# Editing a nanobody against a bacterial Mrr domain protein

The target is a bacterial protein containing a type IV restriction endonuclease Mrr domain. The binder is a 117-residue nanobody, numbered sequentially rather than by an antibody scheme.

Target sequence: MPEVHSWKIYEDAARQVLVDIRQLLGLSSVEGKQNSNGKSGTTWELDAKAWREGSDGFLVIEVRRRTSGGLKQEDIAAIAYRILDVGASGGVVVSPLPLQKGAKIVAATADIAHVLLSPESTTESYLAEFMGRRFLGATVVETVNATDTCDAEVFGAKSNGV

Starting design: QVQLVESGGGLVQAGGSLRLSCAASGITVSDYAMAWYRQDPGKQRALVARITILGTINYDDSVKGRFTISRDNAKNTVHLQMNSLKPEDTAVYYCNADRIAEFADYWGQGTQVTVSS

Structure prediction before any mutation:
């Protein structure tokens, strides 16, 4: 069904964006989908797993393509429990809409970063919004050619501003 | 603006105890995952103990049962109680404050711990 393929495409795109900007997020690597054992005795299928520069431990990455509304606090609470159960240091949730108010509170409390990535977003557009918000500086983008490879446009944009 | 200042290091004989303190300013320690790292000469920093925002505590296997991390929110400080010290515990110890939700972390200047045999 087309919708099943759309979820997979979004998940793959989200993972690639995180790989492409991993150094700006302080991540040393992003590993793909895998199973992890929980302290509870169950196993969890993580959408991705990321390691941080200079830190010991890993982050849980969960991709949720929900276009009918922002993620609810129950959705984030389930991710928070997963983080606790696998012994992660925190997490990243990638979704296309702003979190609902309760979800924002739970994410902050559980140390879960939210990456807002619409289905129409490109790596360049996300990077421009992220850098503008986080560093209060402009991202200098002189020439950017959209391609099927996400990493190429960031290569030219890394001009010394950070 | 943000500062982490470690104290409580020094010279101690094997079998002794030290209590490291990390005084934070510019942040509230309860909003951060707080950790102690050590650095041996010529090596990268390694995690010793961490207390997450949710209160989960992780220790390196070599210090389990001997070291205790704690957070004092009223004083905005984090402590590492180091008991049964061994010469191999000799290192510079660093305080770390980490907020994954903001992709932000901070480090102190470090405090020297020296354990003589």
């Amino acid at each position: 069904m087309p919708e099943v393929h759309s979820w997979k495409i979004y998940e793959d795109a989200a993972r690639q964006v995180l790989v492409d900007i991993r150094q700006l997020l302080g991540l040393s690597s992003v590993e793909g989908k895998q199973n992890s054992n929980g302290k509870s005795g169950t196993t969890w299928e993580l959408d991705a797993k990321a390691w941080r520069e200079g830190s010991d431990g890993f982050l849980v990455i969960e991709v949720r393509r929900r276009t009918s509304g922002g993620l609810k606090q129950e959705d984030i609470a389930a991710i928070a429990y997963r983080i606790l159960d696998v012994g992660a240091s925190g997490g990243v949730v990638v979704s296309p809409l702003p979190l609902q108010k309760g979800a924002k509170i739970v994410a902050a409390t559980a140390d879960i970063a939210h990456v807002l990535l619409s289905p129409e977003s490109t790596t360049e557009s996300y990077l421009a919004e992220f850098m503008g918000r986080r560093f209060l500086g402009a991202t200098v983008v002189e020439t950017v050619n959209a391609t099927d490879t996400c990493d190429a446009e960031v290569f030219g944009a890394k001009s010394n501003g950070v | 603006q943000v500062q982490l200042v470690e104290s409580g290091g020094g010279l101690v004989q094997a079998g002794g105890s030290l209590r490291l303190s990390c005084a934070a300013s510019g942040i509230t320690v309860s909003d951060y995952a707080m950790a102690w790292y050590r650095q041996d000469p010529g090596k990268q920093r390694a995690l010793v103990a961490r207390i997450t925002i949710l209160g989960t505590i992780n220790y390196d296997d070599s210090v389990k049962g001997r070291f205790t991390i704690s957070r004092d929110n009223a004083k905005n400080t984090v402590h590492l109680q180091m008991n049964s010290l061994k010469p191999e515990d000799t290192a510079v110890y660093y305080c770390n404050a980490d907020r994954i939700a903001e992709f932000a972390d901070y480090w102190g200047q470090g405090t020297q711990v020296t354990v003589s045999s």

All structures and changes in binding here come from computation, not experiment.

The starting design, our first baseline, binds mainly through CDR3. Its Asp98 forms a salt bridge with target Arg52, the backbones of Ile100 and Ala101 hydrogen-bond to target Asp111, and Phe103 rests against target Leu25, Ala113 and Phe130. CDR2 reaches target Asp56 and residues 109 to 111.

## 1. Leu54Arg + Ile100Tyr

Would you keep this variant or drop it?

Prediction: Drop it; binding suffers. In the baseline, CDR2's Leu54 lies against target Thr109 and Ala110, and Ile100 sits among target Arg52, Leu59, Ser89 and Asp111. The variant has no reliable pose. Both replacements are larger, so crowding is plausible.

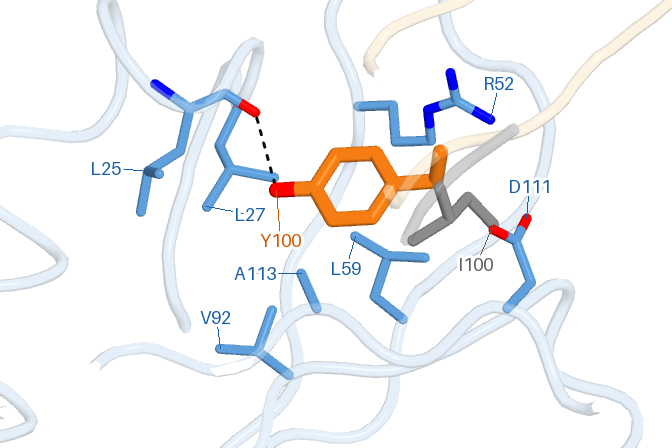
Ile100Tyr near target Arg52, Leu59 and Asp111, with the old side chain gray, the new one orange and target residues blue. In every panel, a dashed line is a polar contact in that particular model; the text counts only contacts that most of the models share.

## 2. Arg50Ser + Ile100Leu + Phe103Tyr

Could these edits give the binder a tighter hold?

Prediction: No, a much looser hold, with no dependable pose. Serine is probably too short for Arg50's hydrogen bond to the target's Asp56 backbone, leucine reshapes position 100, and tyrosine brings a hydroxyl to Phe103's greasy patch. Any of these could contribute.

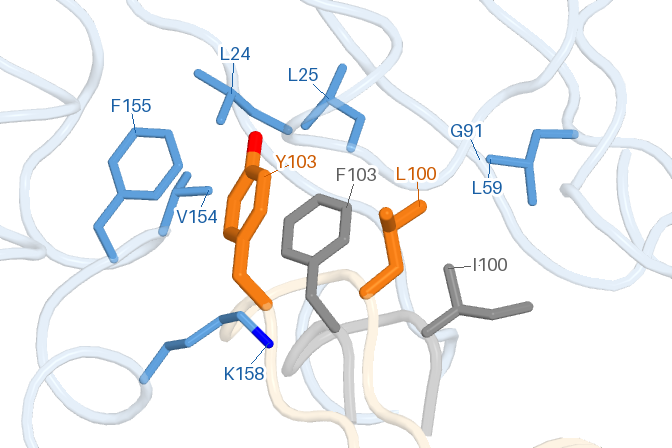
Phe103Tyr and Ile100Leu with target Leu24, Leu25 and Leu59.

## 3. Leu54Ile + Glu102Gln

How do these edits affect binding?

Prediction: The effect is neutral. The pose shifts, and Ile54 only grazes target Thr109. Gln102 preserves the hydrogen bond to target Arg134, which uses the binder's backbone and so presumably needs no negative charge.

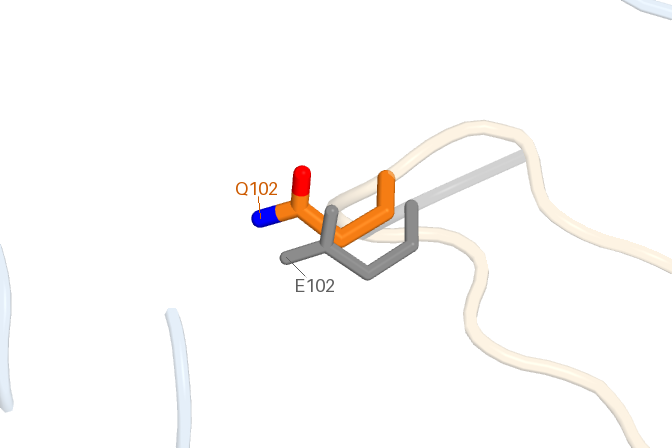
Glu102Gln, with no target residue near enough to draw.

## 4. Arg50Ile + Ile53Phe

Does this variant enhance binding?

Prediction: No, binding is about the same. Ile50 gives up the hydrogen bond to target Asp56, while Phe53 keeps touching target Asp111 and adds Thr109. In the shifted pose, Phe103 gains target Val115 and framework Leu47 leaves target Asp56. Gains and losses may cancel.

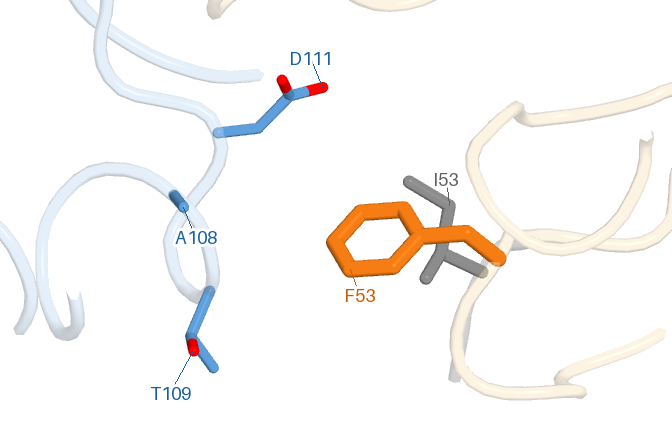
Ile53Phe near target Ala108, Thr109 and Asp111, with the old binder laid onto the new pose.

## 5. Arg50Ser + Leu54Tyr

Is this a variant to keep or to drop?

Prediction: Drop it; binding weakens and the pose is uncertain. Variant 4 tolerates losing Arg50, which casts some suspicion on the bulky tyrosine replacing leucine beside target Thr109 and Ala110, though neither edit is tested alone.

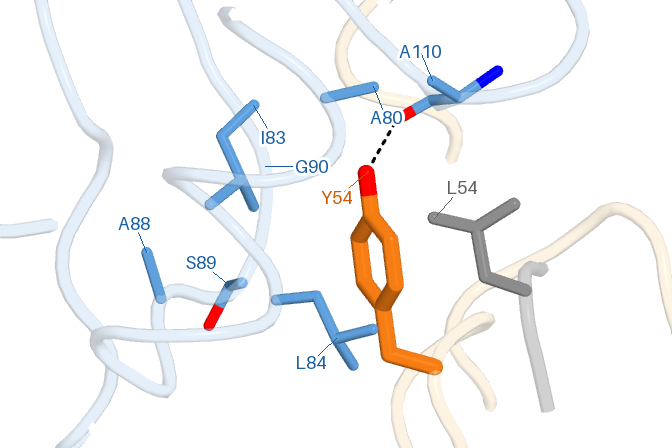
Leu54Tyr with target Ile83, Leu84 and Ala110.

## 6. Arg50Tyr + Ala101Phe + Ala104Tyr

Could these edits tighten the binder's hold?

Prediction: No, the hold loosens, and no trustworthy pose emerges. In the baseline, Ala104 has no lasting target contact, but Ala101 sits directly against target Asp111. A ring there might displace the binder's backbone hydrogen bond, although the other rings could also interfere.

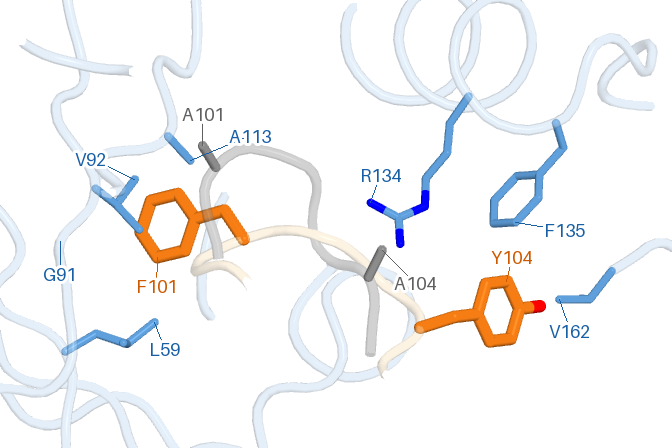
Ala101Phe and Ala104Tyr near target Leu59, Ala113 and Arg134, with the variant laid onto the earlier pose.

## 7. Leu54Ala + Arg99Ser + Ile100Val

What do these edits do to binding?

Prediction: They are neutral overall. Ala54 merely brushes target Thr109, and Ser99 lacks arginine's hydrogen bond to the target's Ala108 backbone. Val100 loses target Arg52 and Ser89 but retains Leu59 and the backbone bond to Asp111. The shifted pose also brings binder Asp98 near the like-charged Asp111. The original side chains appear dispensable.

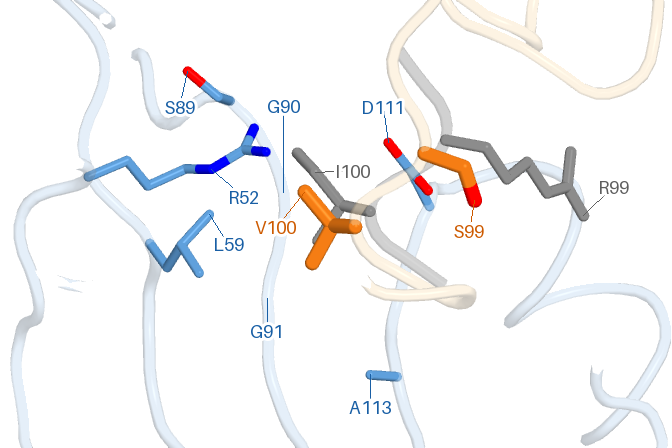
Ile100Val and Arg99Ser with target Arg52, Leu59 and Asp111.

## 8. Arg50Tyr + Glu102Val + Phe103Tyr

Does this variant improve binding?

Prediction: No, it greatly reduces binding and leaves the pose unresolved. Valine could in principle keep position 102's backbone bond to target Arg134. Phe103Tyr accompanies a large loss again, suggesting that the patch around target Leu25 dislikes a hydroxyl, but Arg50 changes both times too.

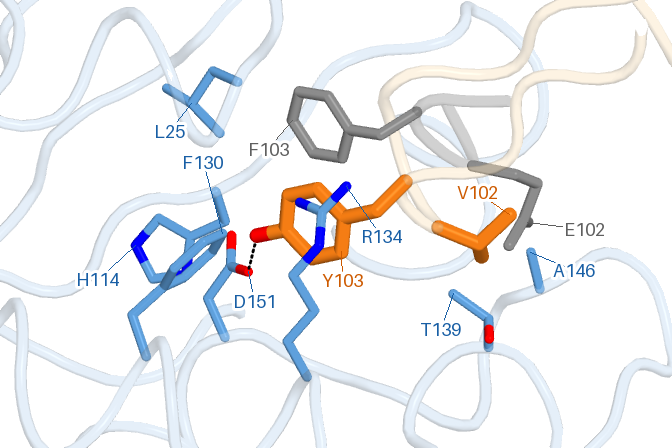
Phe103Tyr and Glu102Val with target Leu25, Phe130 and Arg134.

## 9. Ala101Pro + Ala104Ile

Should this variant be kept or dropped?

Prediction: Drop it; binding suffers, with no convincing pose. Proline has no backbone NH and restricts the loop, so it may disrupt Ala101's hydrogen bond to target Asp111. Ile104 replaces a residue without stable contacts, and its role is unclear.

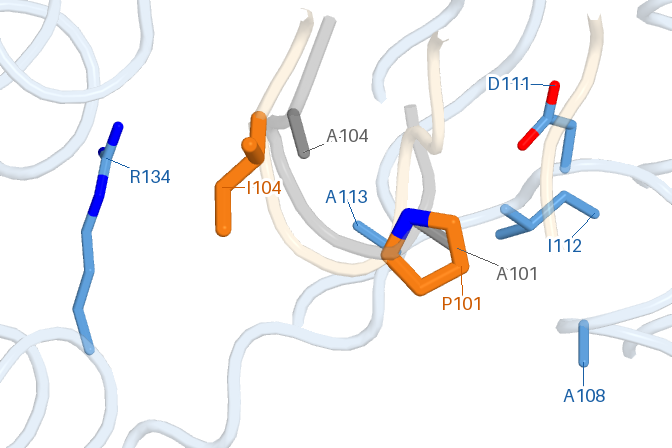
Ala101Pro and Ala104Ile near target Asp111, Ile112 and Ala113.

## 10. Asp98Phe + Ile100Trp + Ala101Arg

Could this variant grip the target more tightly?

Prediction: No, the grip is looser and the pose indeterminate. Phenylalanine cannot reproduce Asp98's salt bridge to target Arg52. Tryptophan and arginine also add bulk, probably unwelcome, where the binder's backbone approaches target Asp111.

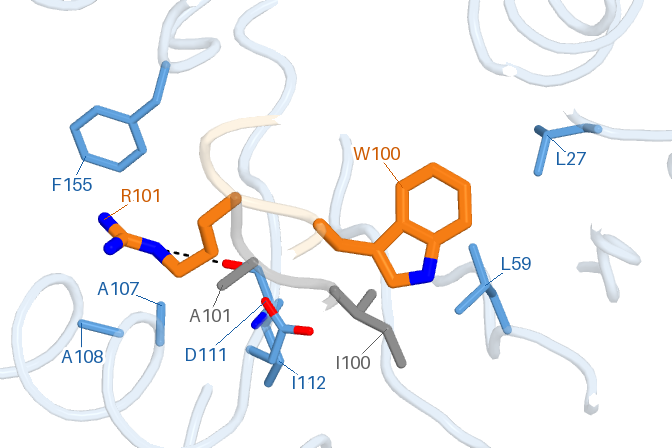
Ile100Trp and Ala101Arg with target Leu59, Asp111 and Ile112.

## 11. Leu54Ser + Asp105Gln

How would you characterise the effect of these edits?

Prediction: Strongly favourable; binding improves greatly, and this becomes the baseline. Ser54 lets go of the target. Asp105 only skims target Arg52, whereas Gln105 hydrogen-bonds to target Ser55 and the Glu53 backbone. A longer, neutral hydrogen-bond donor plausibly suits this acidic loop, though Ser54 may share the credit.

As the pose shifts, the binder's Ala104 backbone bonds to target Arg52, Trp107 meets target Gly54, and Phe103 reaches target Val115.

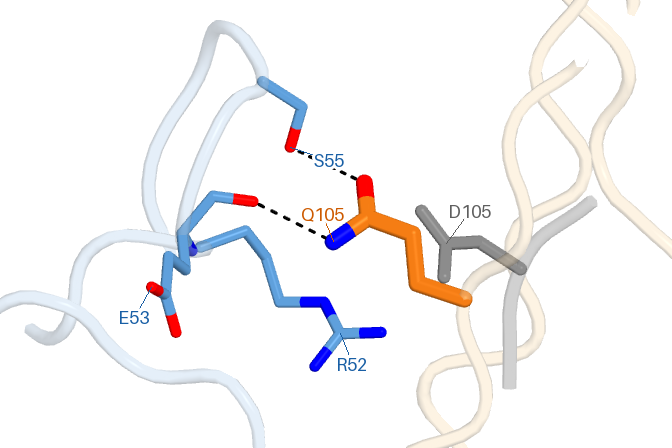
Asp105Gln with target Arg52, Glu53 and Ser55.

## 12. Arg50Leu + Asp98Glu + Phe103Pro

Do these edits enhance binding?

Prediction: No, they sharply reduce it, and no credible pose remains. Arg50 makes only light contact in this baseline, and glutamate keeps the charge facing target Arg52, albeit with a longer reach. The likeliest cost is losing Phe103's ring from target Leu25, Val92, Ala113 and Val115.

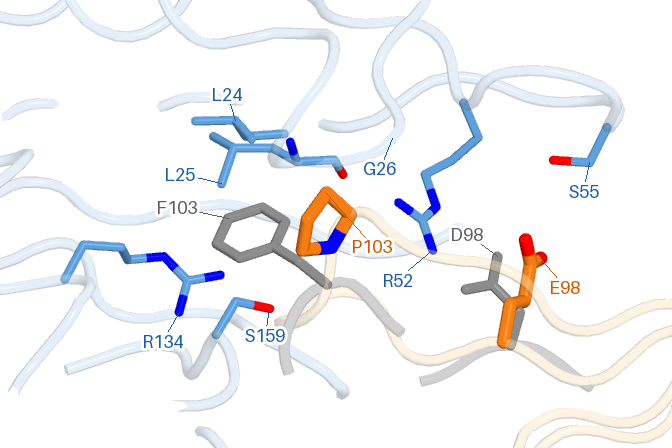
Phe103Pro and Asp98Glu near target Leu25 and Arg52, with the variant laid onto the earlier pose.

## 13. Arg99Val + Ile100Ala

Would you keep or drop this variant?

Prediction: Keep it; binding improves, making it the baseline. Val99 forfeits arginine's salt bridge to target Asp111 and hydrogen bond to Ala108. Ala100 loses target Leu59 but retains Ser89 and the backbone bond to Asp111.

The pose shifts, bringing framework Gln44 against target Ser55 and Arg45 into hydrogen bonds with target Gly54, while Tyr37 and Leu47 leave target Asp56. The local losses don't explain the gain; smaller side chains may let the binder settle better.

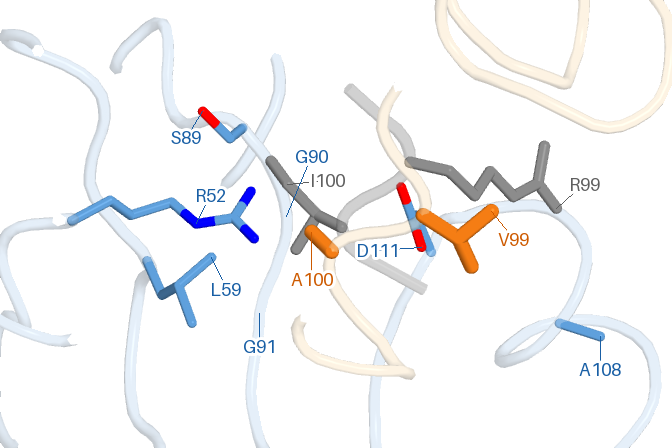
Ile100Ala and Arg99Val with target Leu59, Ser89 and Asp111.

## 14. Ile53Arg + Asn58Trp + Ala104Leu

Could these edits strengthen the binder's hold?

Prediction: Yes, the hold is tighter, and this variant becomes the baseline. Where Ile53 simply touches target Asp111, Arg53 forms a salt bridge and bonds to the Ala108 backbone, taking over Arg99's former partners. Trp58 lies across target Lys39 and Gly87, replacing asparagine's faint contacts. Leu104, like alanine, hardly meets target Arg52.

Binder Arg50 also gains hydrogen bonds to the target's Gly87 and Ala88 backbones, and Tyr59's backbone bonds to target Lys39. The benefit probably comes from CDR2.

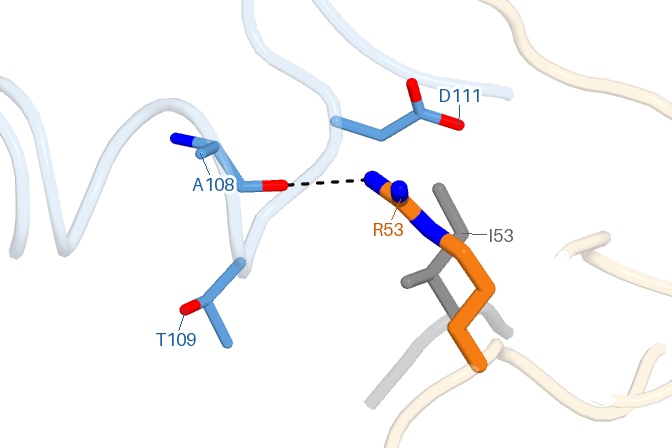
Ile53Arg with target Ala108, Thr109 and Asp111.

## 15. Arg50Thr + Trp58Glu

What is the effect of these edits on binding?

Prediction: Unfavourable; binding suffers. Thr50 loses arginine's hydrogen bonds to target Gly87, Ala88 and Ser89. Glu58 swaps tryptophan's broad contact for a salt bridge with target Lys39, but in the shifted pose binder Tyr59 and Asp61 release that lysine, and Thr56 leaves target Leu84. The new charge pair apparently cannot compensate.

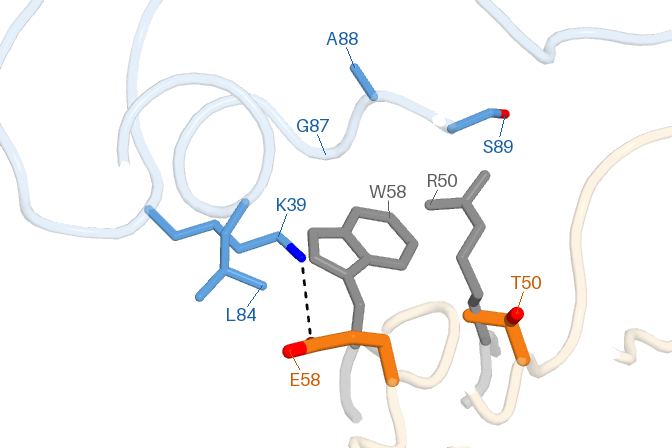
Trp58Glu and Arg50Thr with target Lys39, Gly87 and Ser89.

## What the target wants from a binder

The best design is variant 14, carrying Ile53Arg + Leu54Ser + Asn58Trp + Arg99Val + Ile100Ala + Ala104Leu + Asp105Gln. It is predicted to bind far better than the start, with a confidently modelled interface.

Final design: QVQLVESGGGLVQAGGSLRLSCAASGITVSDYAMAWYRQDPGKQRALVARITRSGTIWYDDSVKGRFTISRDNAKNTVHLQMNSLKPEDTAVYYCNADVAAEFLQYWGQGTQVTVSS

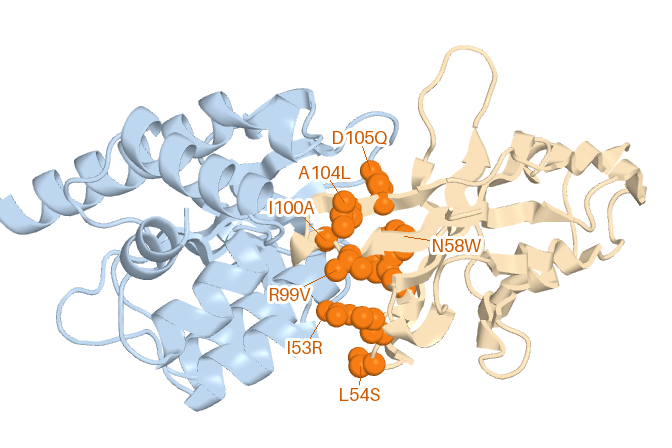
The final complex, with the target pale blue, the binder pale orange and side chains that differ from the start as orange spheres.

In CDR3, the predictions favour Asp98 opposite target Arg52, small residues at 100 and 101 whose backbones reach target Asp111, and Phe103 against target Leu25, Leu59, Val92 and Ala113. Gln105 arrives with Ser54 in the largest gain, although its hydrogen bonds are not evident in the final model.

In CDR2, they favour arginine at 50 for the target's Gly87 to Ser89 loop, arginine at 53 for target Asp111, a small residue at 54, and a broad ring at 58 against target Lys39. Framework Tyr37, Gln44, Arg45, Leu47 and Trp107 gather around target Ser55 and Asp56.

The predictions disfavour rings at 54, 100 or 101, arginine at 54 or 101, proline at 101, replacing Asp98 or Phe103, and removing Arg50 once it engages its loop. Because every variant combines edits, these preferences for individual positions remain inferences.